The starting design is a 71-residue minibinder that lays its first strand alongside a strand of the target, the hydrogenase maturation factor HypA from Akkermansia muciniphila.

Target sequence: MHEVGIMEGALDMARRLMEKRGGNRLRRVHMTIGSLSGVVPEALQSAFLALKDSYAAQDAALDVAWVEAVCRCDACRADFSFTEHGYICPGCGEPALAILRGRELELTRVEWE

Starting design: MKLEDVEENSEMLRAVWYLIGGKSYLAELWEDEDGNYYLVIFDENGRAKILESKRDLDEEELEKVLELVTQ

Folding the sequences together gives this model.
């Protein structure tokens, strides 16, 4: 499951950040995940639960900030939701392939003790 | 006061690492034996700034301080 590999990478990075400063225990891991990332949030949470003991995160929580994909139509100078409209501008009916957000897949905050 | 003095005479209570705009930032809260608190804030180049606090700060407050001093 590719969410397991993503979670392993994030937890390894979080643990290394903590250990570099002499921390002992992860408390919170925050990831920002776009709707076009191909990542299933429920699978990511399941992977976290399976992996947390191996990464000094037994007592930690995973927060996921979900970013809905947004497209821009340059002709209309309008932003619109990919979820509601796909790539098709609701103003003019033309394809709009400028993606402003929704591709995020990153570790954005780590808290430790 | 120097980072070494804080690290040698205090315990780290909590830390927040934070990624904004591709840049990472770190804030740590330390407490010495007398109940004094120190904020250690690392800039993008790894330089530490040390601030003193009369009280404990929770994770939300620590994050706010980090955001303010990194602008």
């Amino acid at each position: 499951m590719h969410e397991v590999g993503i979670m392993e990478g994030a937890l390894d990075m979080a643990r290394r950040l903590m250990e570099k400063r002499g921390g002992n225990r992860l408390r919170r891991v925050h990831m920002t995940i776009g709707s076009l990332s191909g990542v299933v949030p429920e699978a990511l949470q399941s992977a976290f639960l399976a992996l947390k003991d191996s990464y000094a995160a037994q007592d930690a929580a995973l927060d996921v900030a979900w970013v809905e994909a947004v497209c821009r139509c340059d002709a209309c100078r309008a932003d619109f939701s990919f979820t509601e409209h796909g790539y098709i501008c609701p103003g003019c009916g033309e394809p709009a392939l400028a993606i402003l957000r929704g591709r995020e897949l990153e570790l954005t905050r780590v808290e430790w003790e | 006061m120097k980072l070494e003095d804080v690290e040698e005479n205090s315990e780290m209570l909590r830390a927040v690492w934070y990624l904004i705009g591709g840049k990472s930032y770190l804030a740590e809260l330390w407490e010495d034996e007398d109940g004094n608190y120190y904020l250690v804030i690392f800039d993008e180049n790894g330089r530490a700034k040390i601030l003193e606090s009369k009280r404990d700060l929770d994770e939300e407050e620590l994050e706010k301080v980090l955001e303010l001093v990194t602008q």

Binder Ala15, Trp17 and Leu19 form backbone hydrogen bonds with target Trp112, Val110 and Thr108, respectively, while other binder side chains gather around Arg21 on a target helix. All structures and binding effects here are computed predictions, not experimental findings.

## Design 1: V16Q

Binder Val16, in the first strand, rests against target Arg109 and Glu111. Would V16Q help or hurt the interaction?

Result: It is predicted to hurt badly. No reliable bound arrangement emerges, perhaps because glutamine supports the strand less well than β-branched valine.

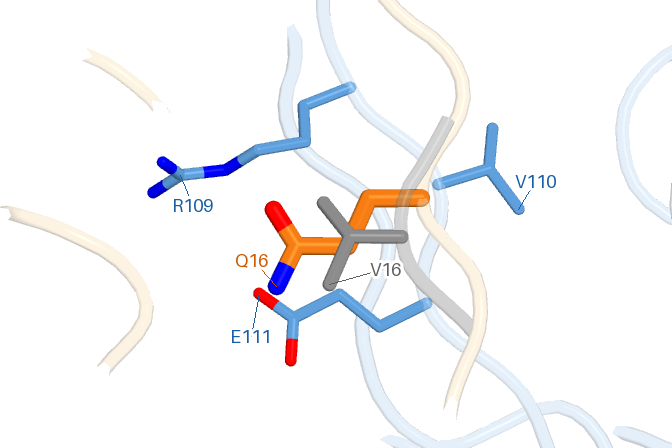
V16Q beside target Arg109, Val110 and Glu111, with the old side chain gray, the new one orange and target residues blue. Only one of the repeated predictions is pictured each time, with dashes for its possible hydrogen bonds; a bond that most other predictions lack is treated as absent in the text.

## Design 2: E7N

Glu7, in the binder's first helix, forms a salt bridge with target Arg21. How would binding shift with E7N?

Result: It would likely weaken. Neutral asparagine finds no lasting partner, suggesting that the charge matters, and binder Met12 leaves target Glu113.

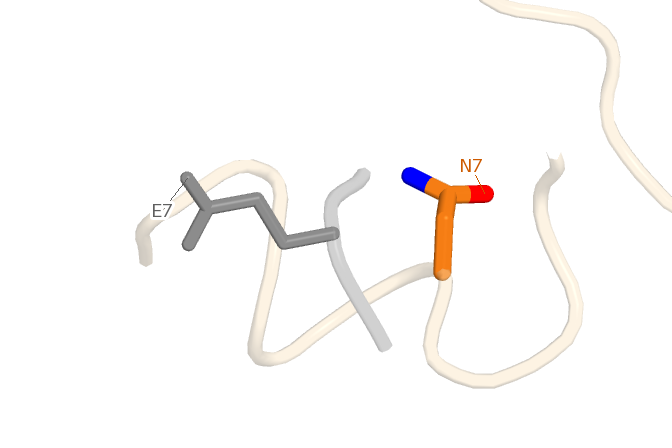
E7N, with the old binder laid onto the new pose.

## Design 3: W17V

Binder Trp17 spans target Met13 and Leu17 on the helix, and Leu107 through Val110 and Trp112 on the strand. What happens to binding with W17V?

Result: It likely falls sharply. The binder has no dependable placement, probably because valine is too small to cover this largely hydrophobic patch.

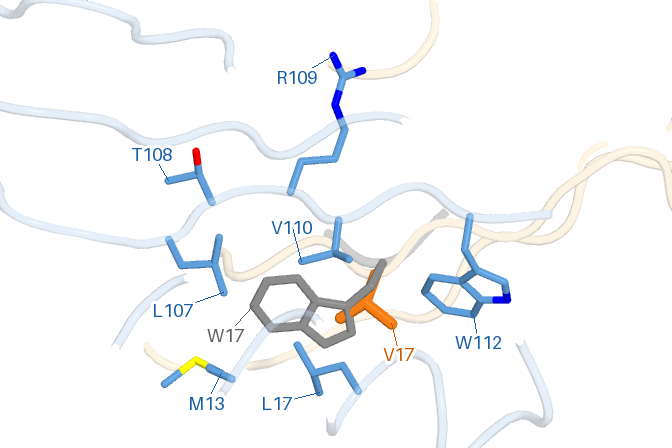
W17V among target Met13, Leu17, Val110 and Trp112.

## Design 4: A15G, E63Y, T70I

Binder Ala15 touches target Trp112. In the binder's second helix, Glu63 pairs with target Arg109 and Thr70 has no regular contact. Do A15G, E63Y and T70I compromise binding?

Result: No, predicted binding is about the same, and the changes are not kept. Gly15 retains only its backbone bond, Tyr63 touches Arg109 without a salt bridge, and Ile70 stays clear. Their individual effects cannot be separated.

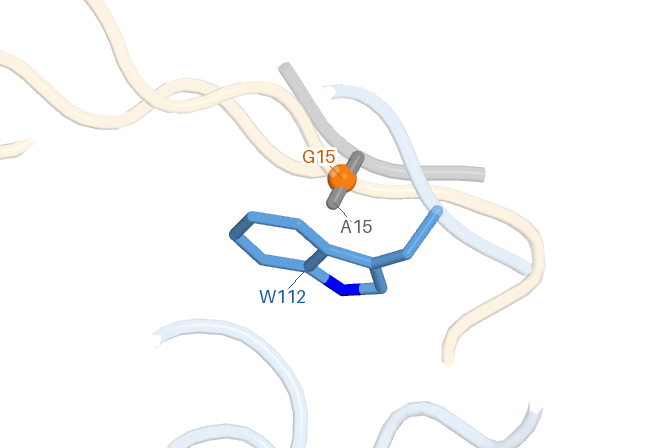
A15G beside target Trp112.

## Design 5: R14M

Arg14, in the binder's first strand, only grazes target Trp112 and Glu113. Would R14M help or hurt?

Result: It is expected to hurt. Methionine grazes the same residues, while binder Met12 loses Glu113. The positive charge may suit this acidic end of the target.

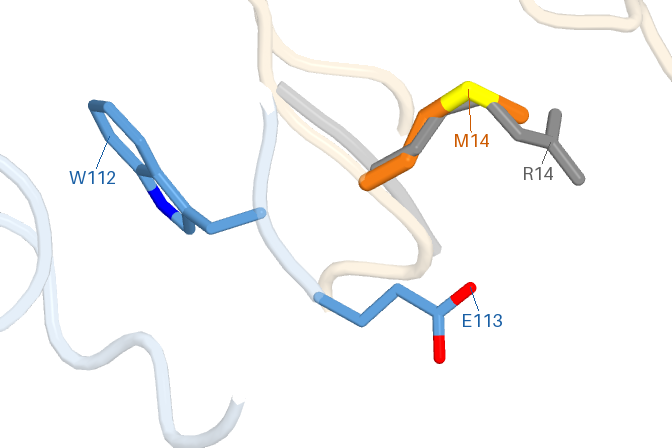
R14M near target Trp112 and Glu113.

## Design 6: F42Y

Phe42, in the binder's third strand, leans on target Arg21. How would binding shift with F42Y?

Result: It would likely weaken. Tyrosine adds a hydrogen bond to Arg21, but binder Glu7 loses its salt bridge and Met12 its contact with target Glu113. The hydroxyl may displace a better partner for the arginine.

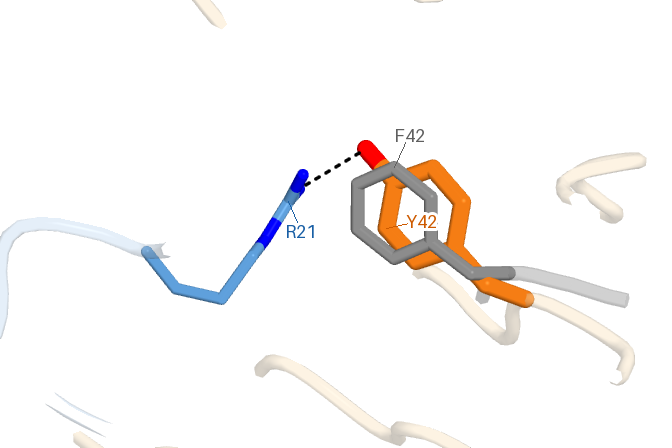
F42Y beside target Arg21.

## Design 7: L26I

Leu26, in the binder's second strand, touches target Arg21 and Trp112. What happens to binding with L26I?

Result: It likely goes up, making this the best design so far. Ile26 holds only Trp112, and binder Val16 loses target Glu111. The contacts do not explain the gain, though isoleucine's preference for strands might.

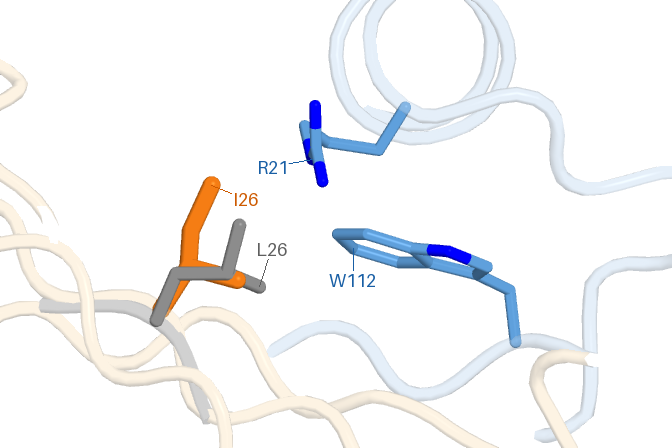
L26I with target Arg21 and Trp112.

## Design 8: E7K, M12A, A15I

Binder Glu7, Met12 and Ala15 meet target Arg21, Glu113 and Trp112, respectively. With L26I carried forward, do E7K, M12A and A15I compromise binding?

Result: Yes, predicted binding suffers. Ile15 keeps its contacts, but Lys7 and Ala12 have no stable ones. Binder Glu28 and Phe42 leave Arg21, and Ile26 leaves Trp112, although salt bridges form elsewhere. Repulsion between Lys7 and Arg21 is plausible, but no change is isolated.

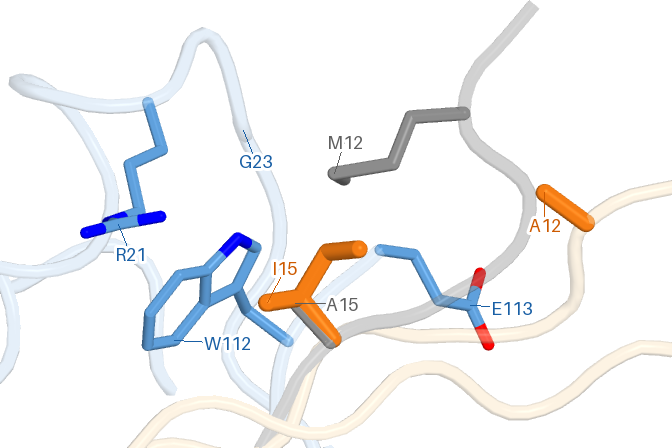
A15I and M12A with target Arg21, Gly23, Trp112 and Glu113.

## Design 9: A15G

Binder Ala15 both nestles against target Trp112 and bonds to its backbone. Would A15G alone help or hurt?

Result: It probably hurts. The backbone bond survives, but the packing goes, as does binder Met12's contact with target Glu113. Losing the methyl group may carry a cost that accompanying changes can offset.

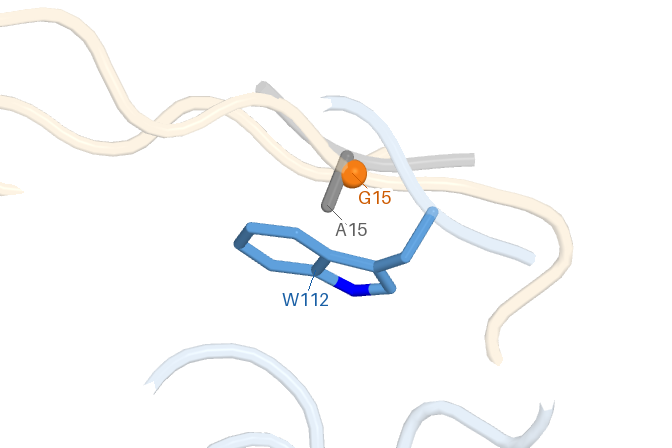
A15G next to target Trp112.

## Design 10: V16G

In the best design so far, binder Val16 lies against target Arg109. How would binding shift with V16G?

Result: It would likely weaken. Glycine merely brushes the target strand, and binder Glu7, Met12 and Ile26 lose contacts, although Tyr18 gains a hydrogen bond to target Glu111. A more flexible strand may loosen the interface.

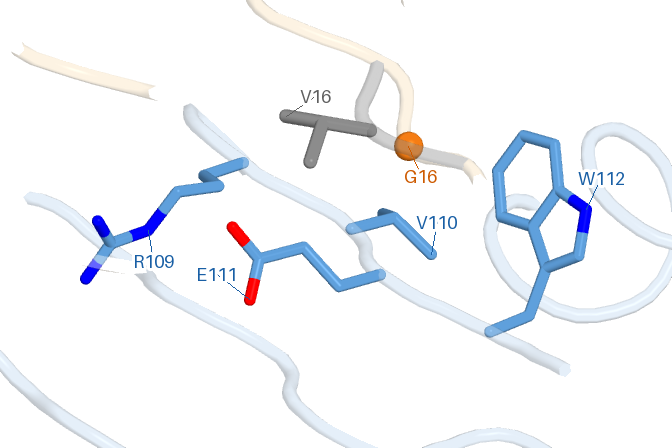
V16G opposite target Arg109 through Trp112.

## Design 11: L13E

Leu13, in the binder's first strand, scarcely reaches target Glu113. What happens to binding with L13E?

Result: It likely goes down. The glutamate is just as peripheral, and binder Val16 regains target Glu111. Longer-range repulsion from the target's glutamates could be responsible.

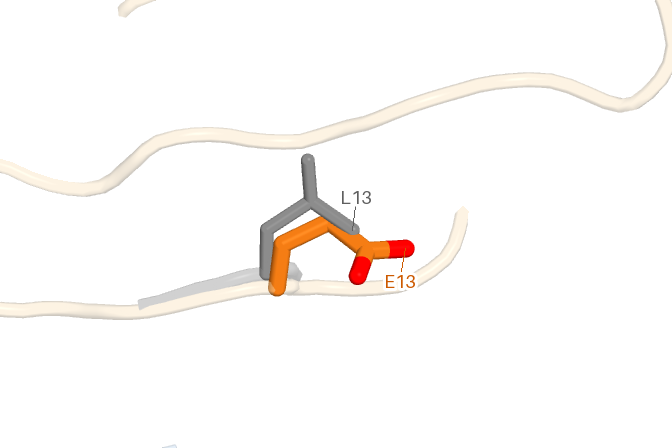
L13E on the binder.

## Design 12: A15G, Y18F, E60D

Binder Ala15 and Tyr18, in the first strand, touch target Trp112 and Arg109, respectively. Glu60, in the binder's second helix, has no lasting contact. Do A15G, Y18F and E60D compromise binding?

Result: They don't; they are predicted to strengthen it, and all three join L26I in the best design so far. Gly15 keeps its backbone bond, Phe18 stays on Arg109, and Asp60 gains a salt bridge to that arginine. Since A15G alone is unfavorable, the benefit probably involves Y18F, E60D or both.

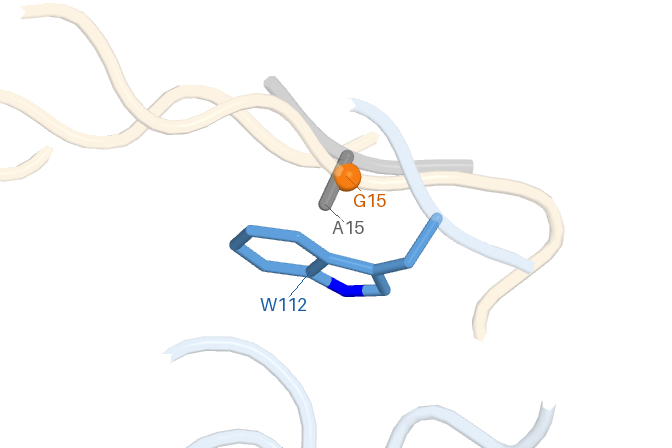
A15G alongside target Trp112.

## Design 13: R14H

Binder Arg14 still skims target Trp112 and Glu113. Would R14H help or hurt?

Result: It is predicted to hurt, though the contacts are unchanged. Histidine is mostly neutral, so, as with methionine, attraction to the nearby target glutamates may be lost.

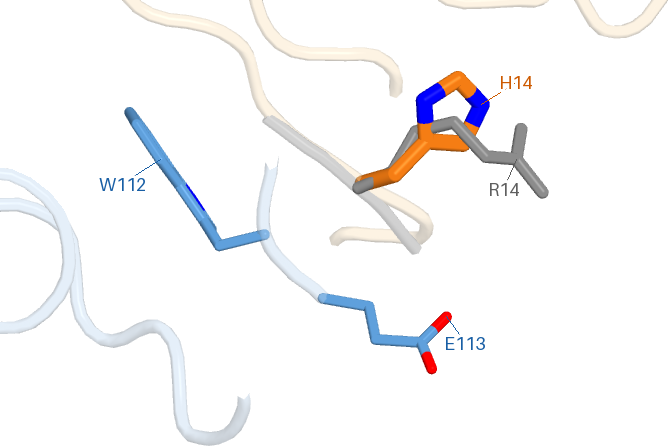
R14H near target Trp112 and Glu113.

## Design 14: V16F

Binder Val16 now contacts both target Arg109 and Glu111. How would binding shift with V16F?

Result: It would likely weaken. Phe16 keeps only Glu111. Binder Arg14 gains a salt bridge there, but Glu7, Ile26 and Glu28 lose contacts with target Arg21 or Trp112. The bulky ring may nudge the binder out of position.

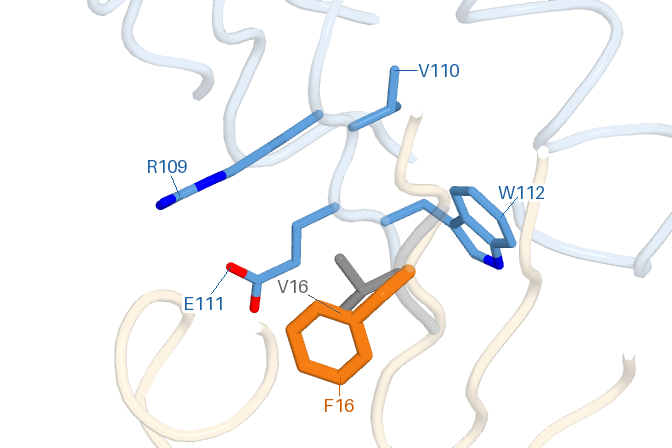
V16F opposite target Arg109 through Trp112.

## Design 15: W17Y, F42I, R55K

Binder Trp17 bridges the target's helix and strand, Phe42 touches target Arg21, and Arg55 sits in a binder loop without a steady partner. What happens to binding with W17Y, F42I and R55K?

Result: It likely goes down. Tyr17 keeps the backbone bond but loses target Met13 and Leu107 through Arg109, and binder Phe18 also leaves Arg109. Ile42 still touches Arg21, and Lys55 stays clear. The smaller ring at position 17 is a possible cause, though it is not tested alone.

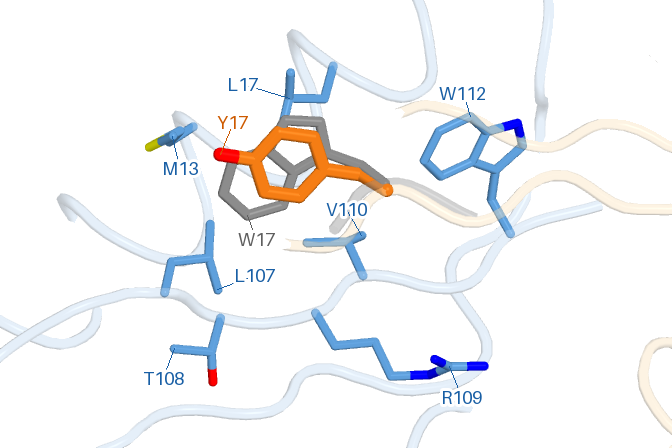
W17Y among target Met13, Leu17, Val110 and Trp112.

## Design 16: F42I

Binder Phe42 rests on target Arg21. Does F42I alone compromise binding?

Result: No, predicted binding is intact, though without a clear gain Phe42 stays. Isoleucine makes the same contact, so a nonpolar side chain seems sufficient. This points toward the other changes in the previous design, most plausibly W17Y.

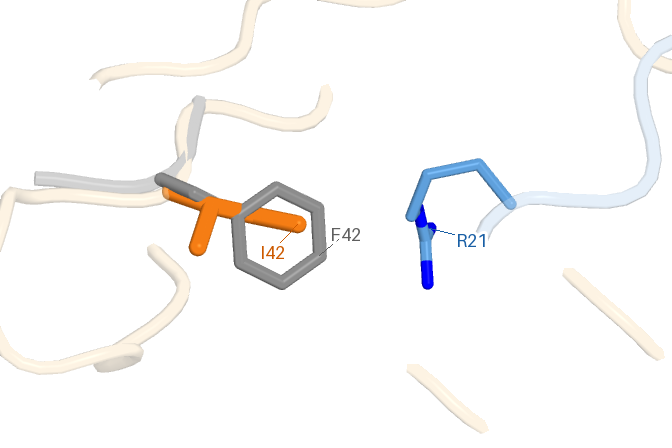
F42I beside target Arg21.

## Design 17: E28D

Glu28, in the binder's second strand, lies against target Arg21 and forms a salt bridge with it. Would E28D help or hurt?

Result: It is predicted to hurt greatly. Aspartate keeps both interactions, so the contacts do not explain the drop. Its shorter reach may strain the pairing.

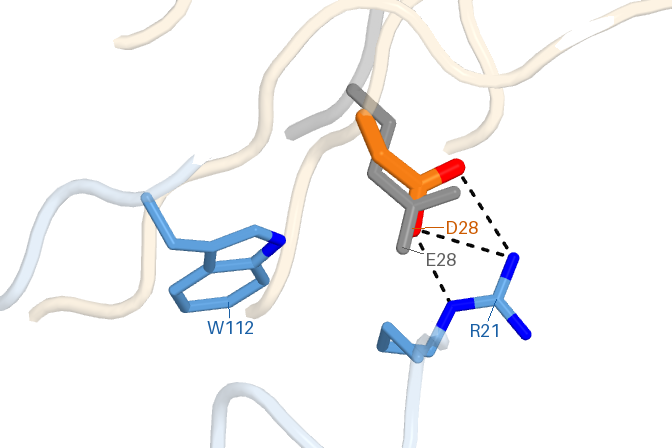
E28D with target Arg21 and Trp112.

## Design 18: L13K

Binder Leu13 sits at the rim, just brushing target Glu113. How would binding shift with L13K?

Result: It would probably not shift, and Leu13 stays. Lysine only grazes target Trp112 and Glu113. Together with L13E, this suggests that the position tolerates positive charge better than negative.

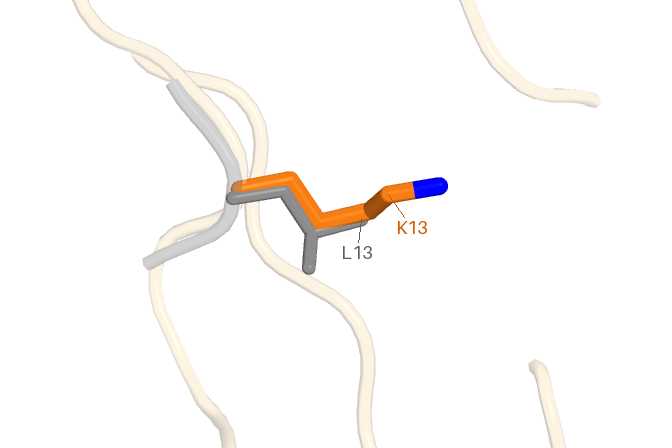
L13K on the binder.

## What does this target want from a binder?

The best design overall is design 12, carrying A15G, Y18F, L26I and E60D. It is predicted to bind far better than the starting design, with a confidently modelled interface.

Final design: MKLEDVEENSEMLRGVWFLIGGKSYIAELWEDEDGNYYLVIFDENGRAKILESKRDLDEDELEKVLELVTQ

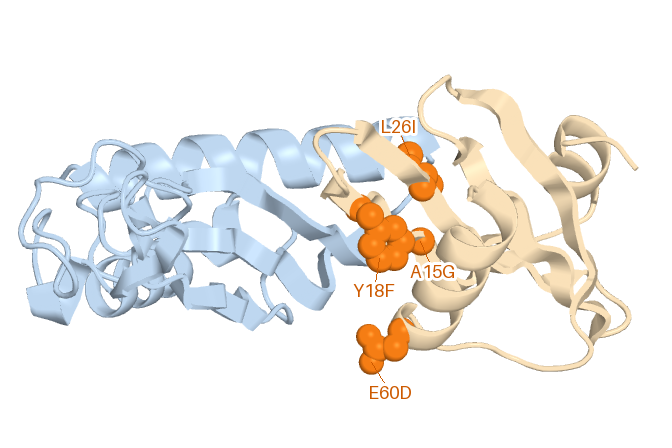
The final complex, with the target pale blue, the binder pale orange and side chains that differ from the start as orange spheres.

The predictions favor a binder strand whose positions 15, 17 and 19 pair with the backbone of target Trp112, Val110 and Thr108. That strand does best with a broad tryptophan at 17 and a compact valine at 16, where glutamine, glycine and phenylalanine all fare worse. Glycine at 15 preserves the pairing but is unfavorable by itself.

Around target Arg21 and Trp112, they favor glutamates at binder positions 7 and 28, isoleucine at 26, and nonpolar phenylalanine or isoleucine at 42. Near target Arg109, binder Phe18 and Asp60 are favored as part of a combined change, with Glu63 supplying another salt bridge.

In the binder, the predictions argue against shrinking Trp17, shortening Glu28, neutralizing Glu7 or Arg14, adding a hydroxyl to Phe42, or placing a negative charge at position 13 near the target's acidic end.